How does an antibody grip a surface where long, charged side chains alternate with leucines and exposed backbone? That was the problem posed by this site, a set of helices and a short loop on an XRE family transcriptional regulator from Campylobacterales. Covering the leucines is favorable, but each polar group buried along with them gives up water and needs a new partner.

Here is the target: MSERNDNLIKTTCKRLGLTYKQLGELIGLSEGRVKQIAILDNSEISEQVVKSLEMLIKIHKLEAEISEVREFKILLKRLIKTNPIF

And here is the starting antibody Fv: VH: QVQLQESGPGLVKPSETLSLTCTVSGGSMDEFQGSWIRQPPGKGLEWIGYITADGITIYNPSLKSRVTISVDTSKKQFSLKLSSVTAADTAVYYCARAEFDDSDRMNIIWGQGTMVTVSS VL: QSALTQPASVSGSPGQSITISCTGTSSDVGGFKYVSWYQQHPGKAPKFMIYDNSNRASGVSNRFSGSKSGNTASLTISGLQAEDEADYYCSSRSLFNPFAFGGGTKLTVL

Computed backbone of the complex, before any changes:
């Protein structure tokens, strides 16, 4: 029987198919920092990290809804890198 | 331990819909990403698409108009439909998903694959 | 996303080291920074070997190593053994790009 695992880093990685290293690059953290956060209770995770994870999930949902996927995905990713979401 | 098993008809007639199911055993369906990949005989791997537990899909653009991937978390299954098939869709079809162990090391678990032949 | 290019075949003798390359045709390998490698023996499903350019998956021998420099990722197999004879695929993925596989490289052990 699997242990329940509701840590937001772990669930986001599973949902998006990302390694900790890949997630860290997307939210501006080292792999080591992501691993440290991955063992915390969710109440101990900073609000900045929580909002970053929420934004990644929203971006993924928007990507799935758009039919001209390749060109729009490239432009959106570049916009996110040049204009970080607060 | 997580295992995946593809199931479905091995023979499909041209212009019909190829329909396959991946059954997951031993793994959680709370959060995951399940993928379909195919390999024509003697050729390389081609990614088809993936689905998340909450039903978000992303498809290979070259197949998008013909592909539907769906999930039934209560049955521990995700499925592939590929419409309007031709002989070019003859391939071994695999399902796969990412797993993370207790040390948070990544692995990709593959089913053993199922051959689908498109023929009259 | 850019195509991933692999040599069609490579060969080596038992005990030697060989390297299989994977080259992207655009800004990086597959449009994302992180490359994975799969091994496939005839008639079998692919086996996940390397991820994040250089991390070995669980149970993978340390004779397999991965690296990436610029637009080229490399899989190196040291101490080549007969059972290493297989097809090898690189792949890449990002949040915004679908998976891409290289065309595959057939490794022959002579």
């Amino acid at each position: 029987m699997s242990e329940r695992n509701d840590n937001l880093i772990k669930t986001t990685c599973k949902r998006l198919g990302l390694t900790y290293k890949q997630l860290g690059e997307l939210i501006g953290l080292s792999e080591g920092r992501v691993k440290q956060i991955a063992i915390l209770d969710n109440s101990e995770i900073s609000e900045q990290v929580v909002k970053s994870l929420e934004m990644l999930i929203k971006i993924h949902k928007l990507e799935a809804e758009i039919s001209e996927v390749r060109e729009f995905k490239i432009l959106l990713k570049r916009l996110i890198k040049t204009n970080p979401i607060f | 331990q997580v295992q995946l098993q593809e199931s479905g008809p091995g023979l499909v007639k041209p212009s019909e819909t190829l329909s396959l199911t991946c059954t997951v055993s031993g793994g959680s369906m709370d959060e995951f990403q399940g993928s379909w990949i195919r390999q024509p005989p003697g050729k390389g791997l081609e990614w088809i698409g993936y689905i998340t537990a909450d039903g978000i899909t992303i498809y290979n653009p070259s197949l998008k108009s013909r592909v539907t991937i769906s999930v039934d978390t209560s049955k521990k299954q995700f499925s592939l439909k590929l419409s309007s098939v031709t002989a070019a869709d003859t391939a071994v079809y695999y399902c796969a998903r990412a797993e993370f162990d207790d040390s948070d090391r990544m692995n990709i678990i593959w089913g053993q694959g199922t051959m689908v032949t498109v023929s009259s | 996303q850019s195509a991933l290019t692999q040599p069609a075949s490579v060969s080596g003798s038992p005990g030697q080291s060989i390297t299989i390359s994977c080259t992207g045709t655009s800004s990086d390998v597959g449009g994302f920074k992180y490359v994975s490698w799969y091994q496939q023996h005839p008639g079998k499903a692919p086996k996940f070997m390397i991820y994040d350019n250089s991390n070995r998956a669980s149970g993978v021998s340390n004779r397999f190593s991965g690296s990436k420099s610029g637009n080229t990722a490399s899989l190196t197999i040291s101490g080549l053994q007969a059972e290493d004879e297989a097809d090898y695929y690189c792949s890449s993925r990002s949040l915004f790009n679908p998976f891409a596989f290289g065309g595959g490289t057939k490794l022959t052990v002579l």

Heavy-chain residues carry H:, light-chain residues L:, and target residues no prefix, with each chain numbered sequentially. Nothing was measured: the structures were computed, and every effect on binding was estimated from those models. Each mutant was built on the best design so far, which I will call the parent.

## Mutant 1

L:F96Y left the predicted hold on the target far looser than the parent's. The phenylalanine, in CDR-L3, had rested against I59 and E63. With tyrosine, the antibody could not be placed reliably, so I can only suggest that the added hydroxyl lacked room or a partner.

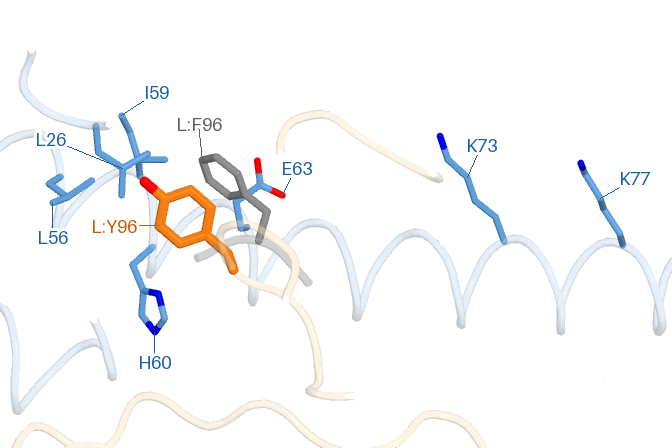
L:F96Y near target I59, H60 and E63, with the old side chain gray, the new one orange and target residues blue. Each close-up shows one of several predicted models, with close polar atoms joined by dashes; the text goes by what most predictions agree on, which may be fewer bonds.

## Mutant 2

After L:Y34T, predicted binding improved. In CDR-L1, the tyrosine had spanned K21, Q22 and E25, hydrogen bonding to E25. Threonine kept the K21 contact and bonded to Q22 instead. Several polar links elsewhere disappeared, including the salt bridge from L:K33 to E25, so perhaps a short polar side chain simply let the surfaces settle together better. This became the parent.

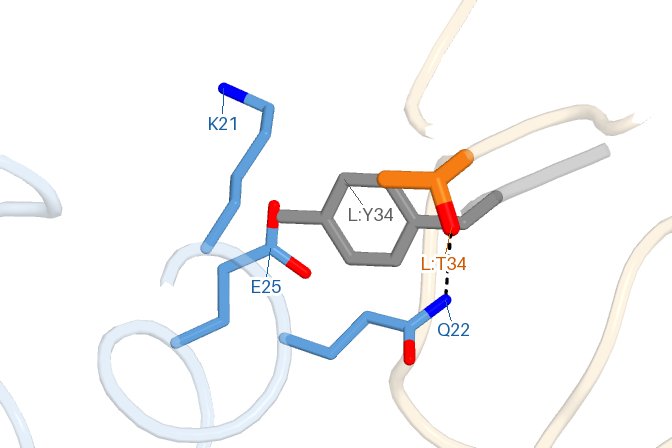
L:Y34T beside target K21, Q22 and E25.

## Mutant 3

When H:I56V was modeled, the complex was stabilized. Valine, one carbon smaller, preserved this CDR-H2 position's packing against H60 and K61, while H:D54 gained contact with R15 and L:L95 with H60. The trim may have let those residues approach more closely. It was carried forward.

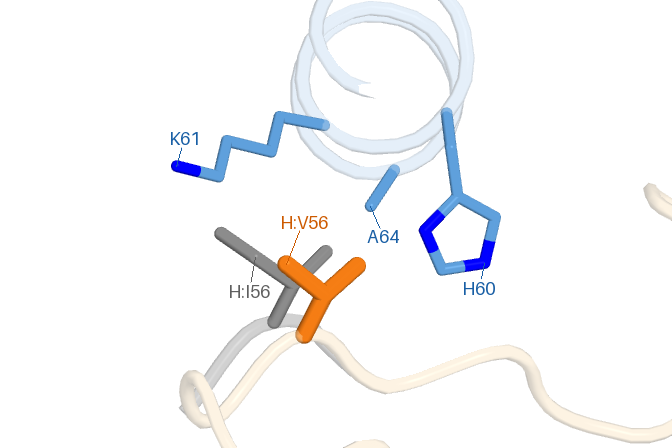
H:I56V with target H60, K61 and A64.

## Mutant 4

Next came H:I58L, predicted to be a looser binder than the parent. This CDR-H2 isoleucine had touched A64, whereas leucine found no lasting contact. The two are isomers, so the position of the branch probably mattered. The parent stayed.

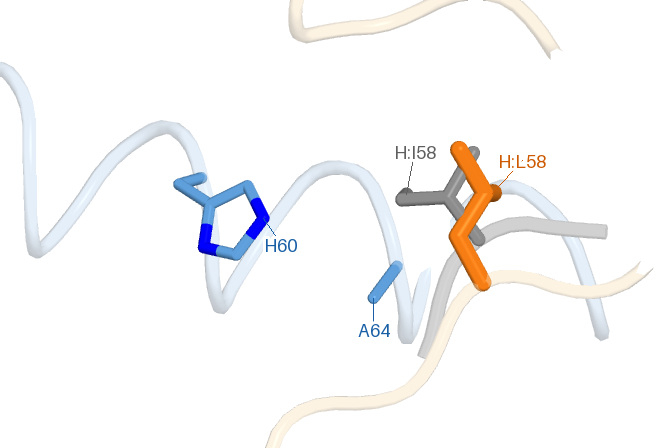
H:I58L near target H60 and A64.

## Mutant 5

H:V56F + H:D102E + H:M106E left the computed grip much weaker. The phenylalanine traded H60 for R15 and I57 as the antibody shifted. In CDR-H3, H:E102 only grazed K35, and H:E106 lost methionine's packing on L18 and T19. The salt bridge from H:E31 to R15 also broke. Added bulk or added charge could have been responsible, and none of the mutations was kept.

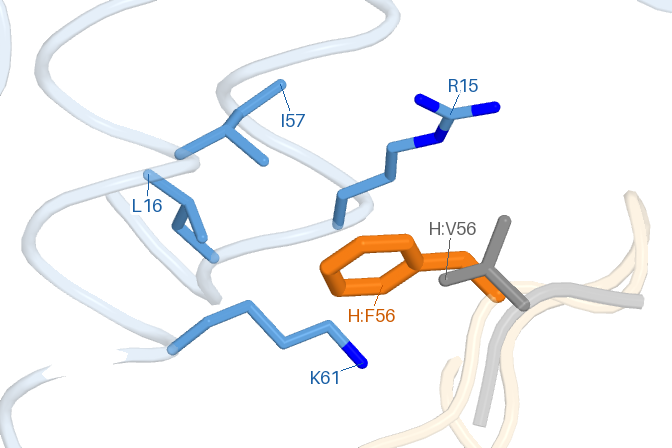
H:V56F near target R15, I57 and K61, with the parent laid onto the new pose.

## Mutant 6

Binding after H:Y50P + H:F100L + L:F32Y was predicted to fall sharply. In the parent, H:Y50 of CDR-H2 hydrogen bonded to H60, H:F100 of CDR-H3 covered C13, K14 and L18, and L:F32 of CDR-L1 lay against L18, Q22, E25 and L26. Proline cannot make that bond and can distort a strand, but no trustworthy complex emerged to show which change did the harm.

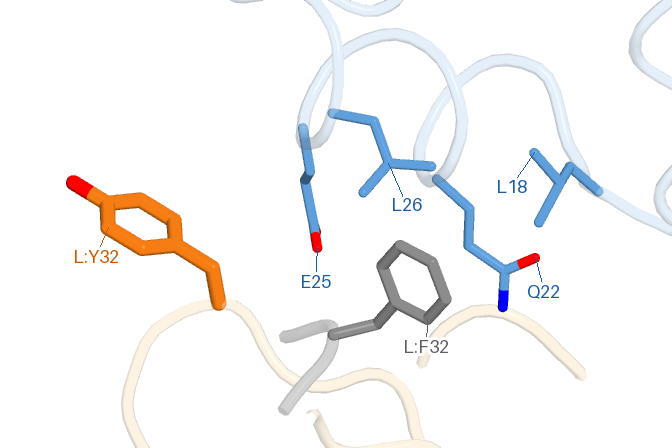
L:F32Y with target L18, Q22, E25 and L26, the mutant overlaid on the parent's pose.

## Mutant 7

Modeling H:I58Y + H:D104N + L:R93F gave a more stable complex. Where isoleucine had reached only A64, tyrosine packed along H60, E63 and A64 and hydrogen bonded to the backbone of H60 and A64. In CDR-H3, asparagine gave up aspartate's salt bridge to K10 but bonded to the backbone of L18 and Y20, a role suited to an amide, which both donates and accepts. In CDR-L3, phenylalanine exchanged arginine's backbone bonds at L16 and G17 for nonpolar contact with L18. This mutant alone could not apportion the credit, and all three mutations entered the parent.

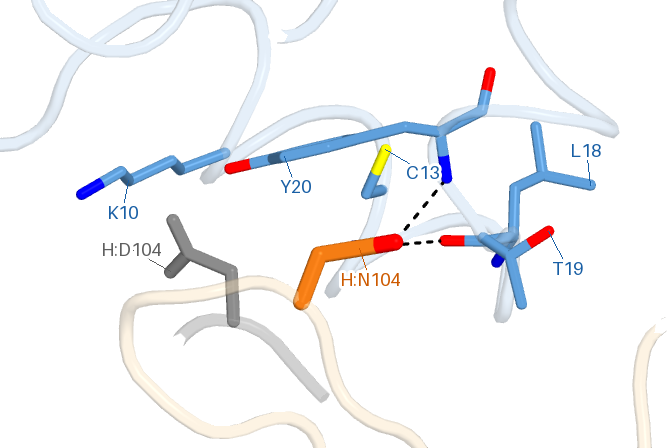
H:D104N among target K10, L18, T19 and Y20.

## Mutant 8

Then came H:F32Y, a far looser binder in the prediction. This CDR-H1 phenylalanine had only brushed K14 and R15. Tyrosine packed against K14, but its neighbor H:E31 lost its packing on both residues and its salt bridge to R15. The hydroxyl may have repositioned the loop, at a cost that new hydrogen bonds nearby did not repay.

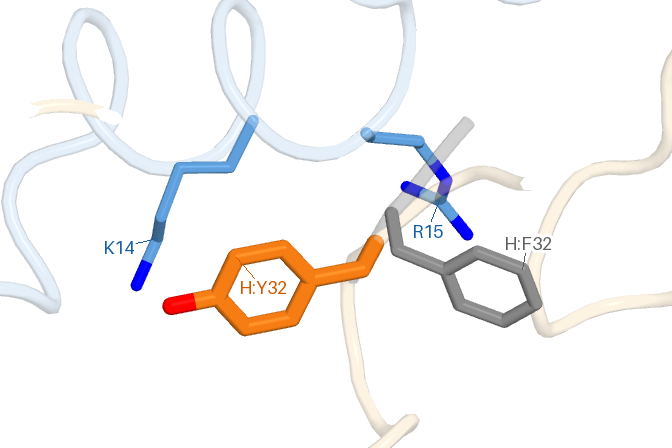
H:F32Y beside target K14 and R15.

## Mutant 9

H:Y50I + H:N104L + L:T34Q greatly loosened the predicted hold. Two aliphatic side chains replaced groups that had hydrogen bonded to H60 and to the backbone of L18 and Y20, while a longer glutamine replaced the threonine that bonded to Q22. Stranded polar groups are a plausible cause, though the modeled complex was too uncertain to check.

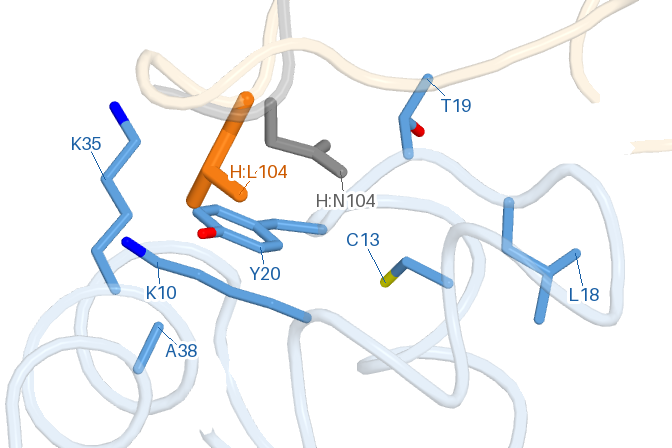
H:N104L near target L18, T19 and Y20, with the mutant placed on the parent's pose.

## Mutant 10

After H:Q33N + H:Y50F + L:Y51F, expected binding was greatly reduced. Asparagine shortened the CDR-H1 side chain that had reached the backbone of L16. H:Y50F removed the hydroxyl available to H60, and L:Y51F altered a framework ring lying on T19. Hydrogen bonds depend on exact reach, so even conservative swaps can be costly, but without a dependable structure the cause remained open.

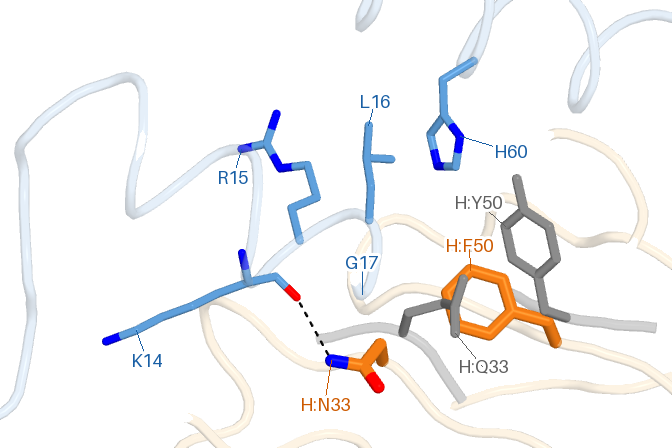
H:Q33N and H:Y50F with target R15, L16, G17 and H60.

## Mutant 11

When H:F32V + H:S103D + L:F93Y was modeled, the complex was strongly destabilized. Valine lost the faint contact with K14 and R15, and the CDR-H3 aspartate skimmed Y20 much as serine had. The light-chain ring moved from L18 to Q22, perhaps because its hydroxyl preferred polar surroundings. Again H:E31 lost R15, and H:Q33 lost its bond to L16.

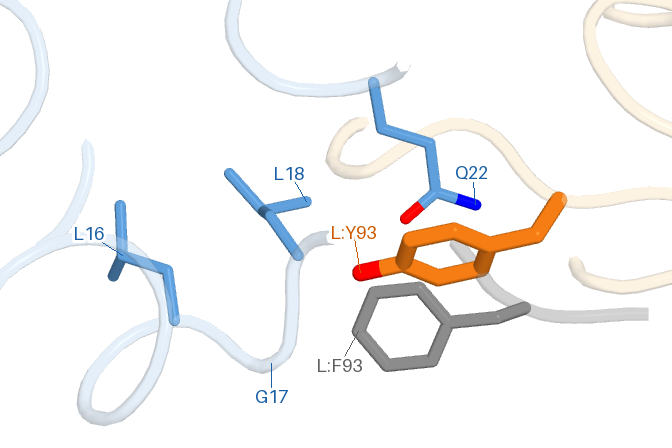
L:F93Y near target L16, G17, L18 and Q22.

## Mutant 12

The next candidate, H:F32I + L:F32Y + L:L95F, was computed to bind far more loosely than the parent. In CDR-L3, leucine had nestled among L16, L26 and H60; phenylalanine, possibly too large, held none of them. L:Y32 kept only a trace of the contact with E25, and H:I32 had no stable partner. The antibody shifted, breaking the links from H:E31 to R15 and H:Q33 to L16.

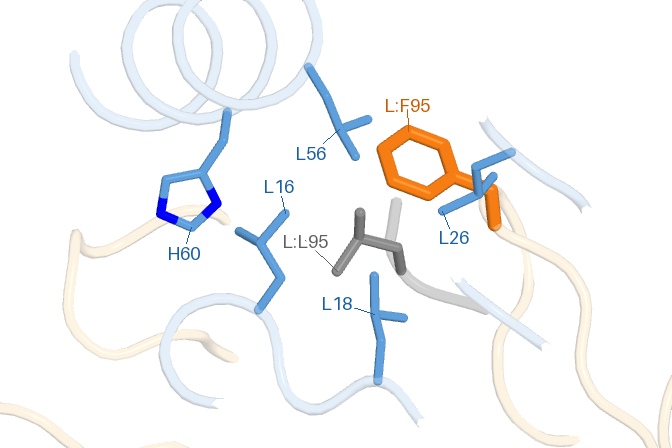
L:L95F with target L16, L18, L26, L56 and H60.

## Mutant 13

H:Y58I, a return to the starting residue, left the modeled hold much looser. Isoleucine barely reached H60 and E63 and could not replace tyrosine's bonds to the backbone. Elsewhere, R15 lost its salt bridge to H:E31 and its packing with H:T52. This reversion isolated one part of mutant 7 and showed that the tyrosine mattered in this parent.

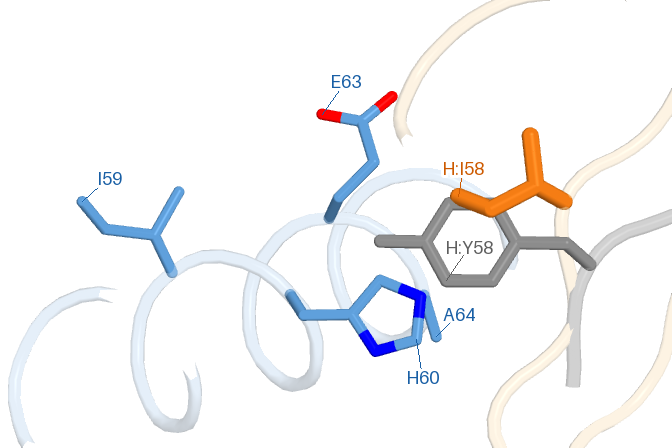
H:Y58I beside target I59, H60, E63 and A64.

## Mutant 14

With H:F32I alone, predicted binding dropped steeply. Little direct contact was lost, yet H:E31 again let go of K14 and R15. Since both tyrosine and isoleucine had this effect, I infer that phenylalanine's particular shape supported CDR-H1 and kept its neighbor in position.

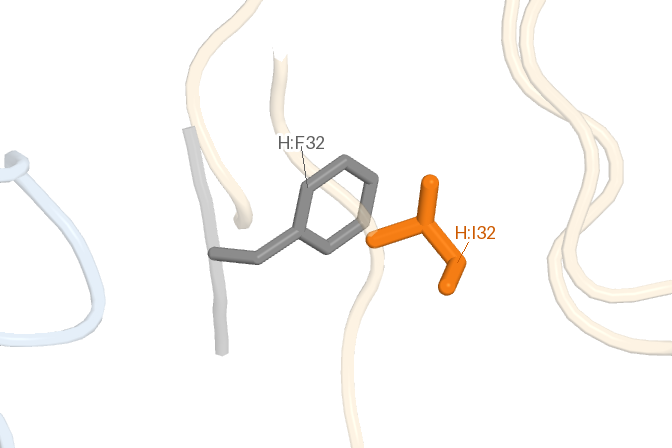
H:F32I with the parent laid onto the new pose and no target residue close enough to draw.

## Mutant 15

Modeling H:E31Y + H:Y58R + L:N53D gave a less stable complex. H:Y31 packed on T11, K14 and R15 but could not form glutamate's salt bridge. H:R58 paired with E63 at the expense of tyrosine's packing and backbone bonds, and in CDR-L2, L:D53 turned a glancing contact with K21 into a salt bridge. The new charge pairs apparently did not repay the losses, and the parent stayed.

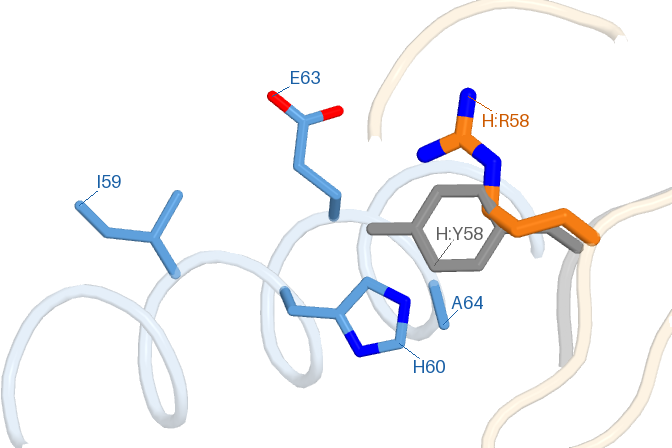
H:Y58R near target I59, H60, E63 and A64.

## The design and its site

The best design was mutant 7, carrying L:Y34T + H:I56V + H:I58Y + H:D104N + L:R93F. It was predicted to bind far better than the start, with a confidently modeled interface.

Here is its sequence: VH: QVQLQESGPGLVKPSETLSLTCTVSGGSMDEFQGSWIRQPPGKGLEWIGYITADGVTYYNPSLKSRVTISVDTSKKQFSLKLSSVTAADTAVYYCARAEFDDSNRMNIIWGQGTMVTVSS VL: QSALTQPASVSGSPGQSITISCTGTSSDVGGFKTVSWYQQHPGKAPKFMIYDNSNRASGVSNRFSGSKSGNTASLTISGLQAEDEADYYCSSFSLFNPFAFGGGTKLTVL

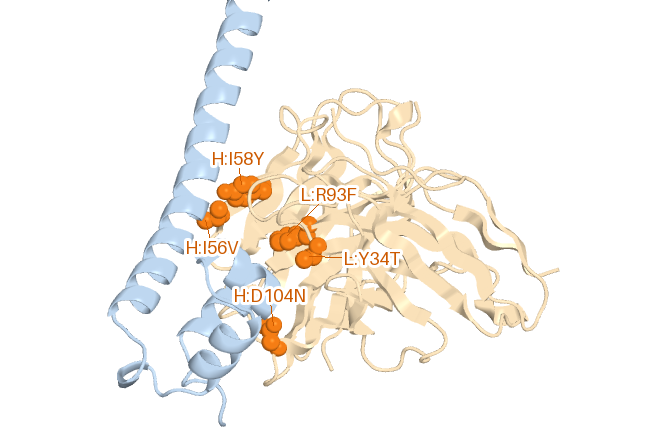
The whole final complex, with the target pale blue, the binder pale orange and side chains that differ from the start as orange spheres.

So what did this target want? Along the helix bearing H60, the predictions favored tyrosine at H:58, combining a broad ring with bonds to backbone, and a compact valine at H:56. They preferred phenylalanine to tyrosine at L:96. The hydroxyl of H:Y50 and the aliphatic L:L95 also served this face, though they were changed only in combinations.

Around R15 and the following loop, the favored design offered acids at H:31 and H:54, amides at H:33 and H:104 for exposed backbone, and nonpolar cover from H:F100, H:M106 and L:F93. Of these, H:N104 and L:F93 arrived together with H:Y58 and were never tested alone. Beside Q22, a small polar threonine suited L:34.

The predictions argued against aliphatic residues at H:58, against combinations that stripped hydrogen-bonding groups or enlarged H:56 or L:95, and against trading broad packing for a charge pair. They also favored leaving H:F32 alone, although it hardly touched the target.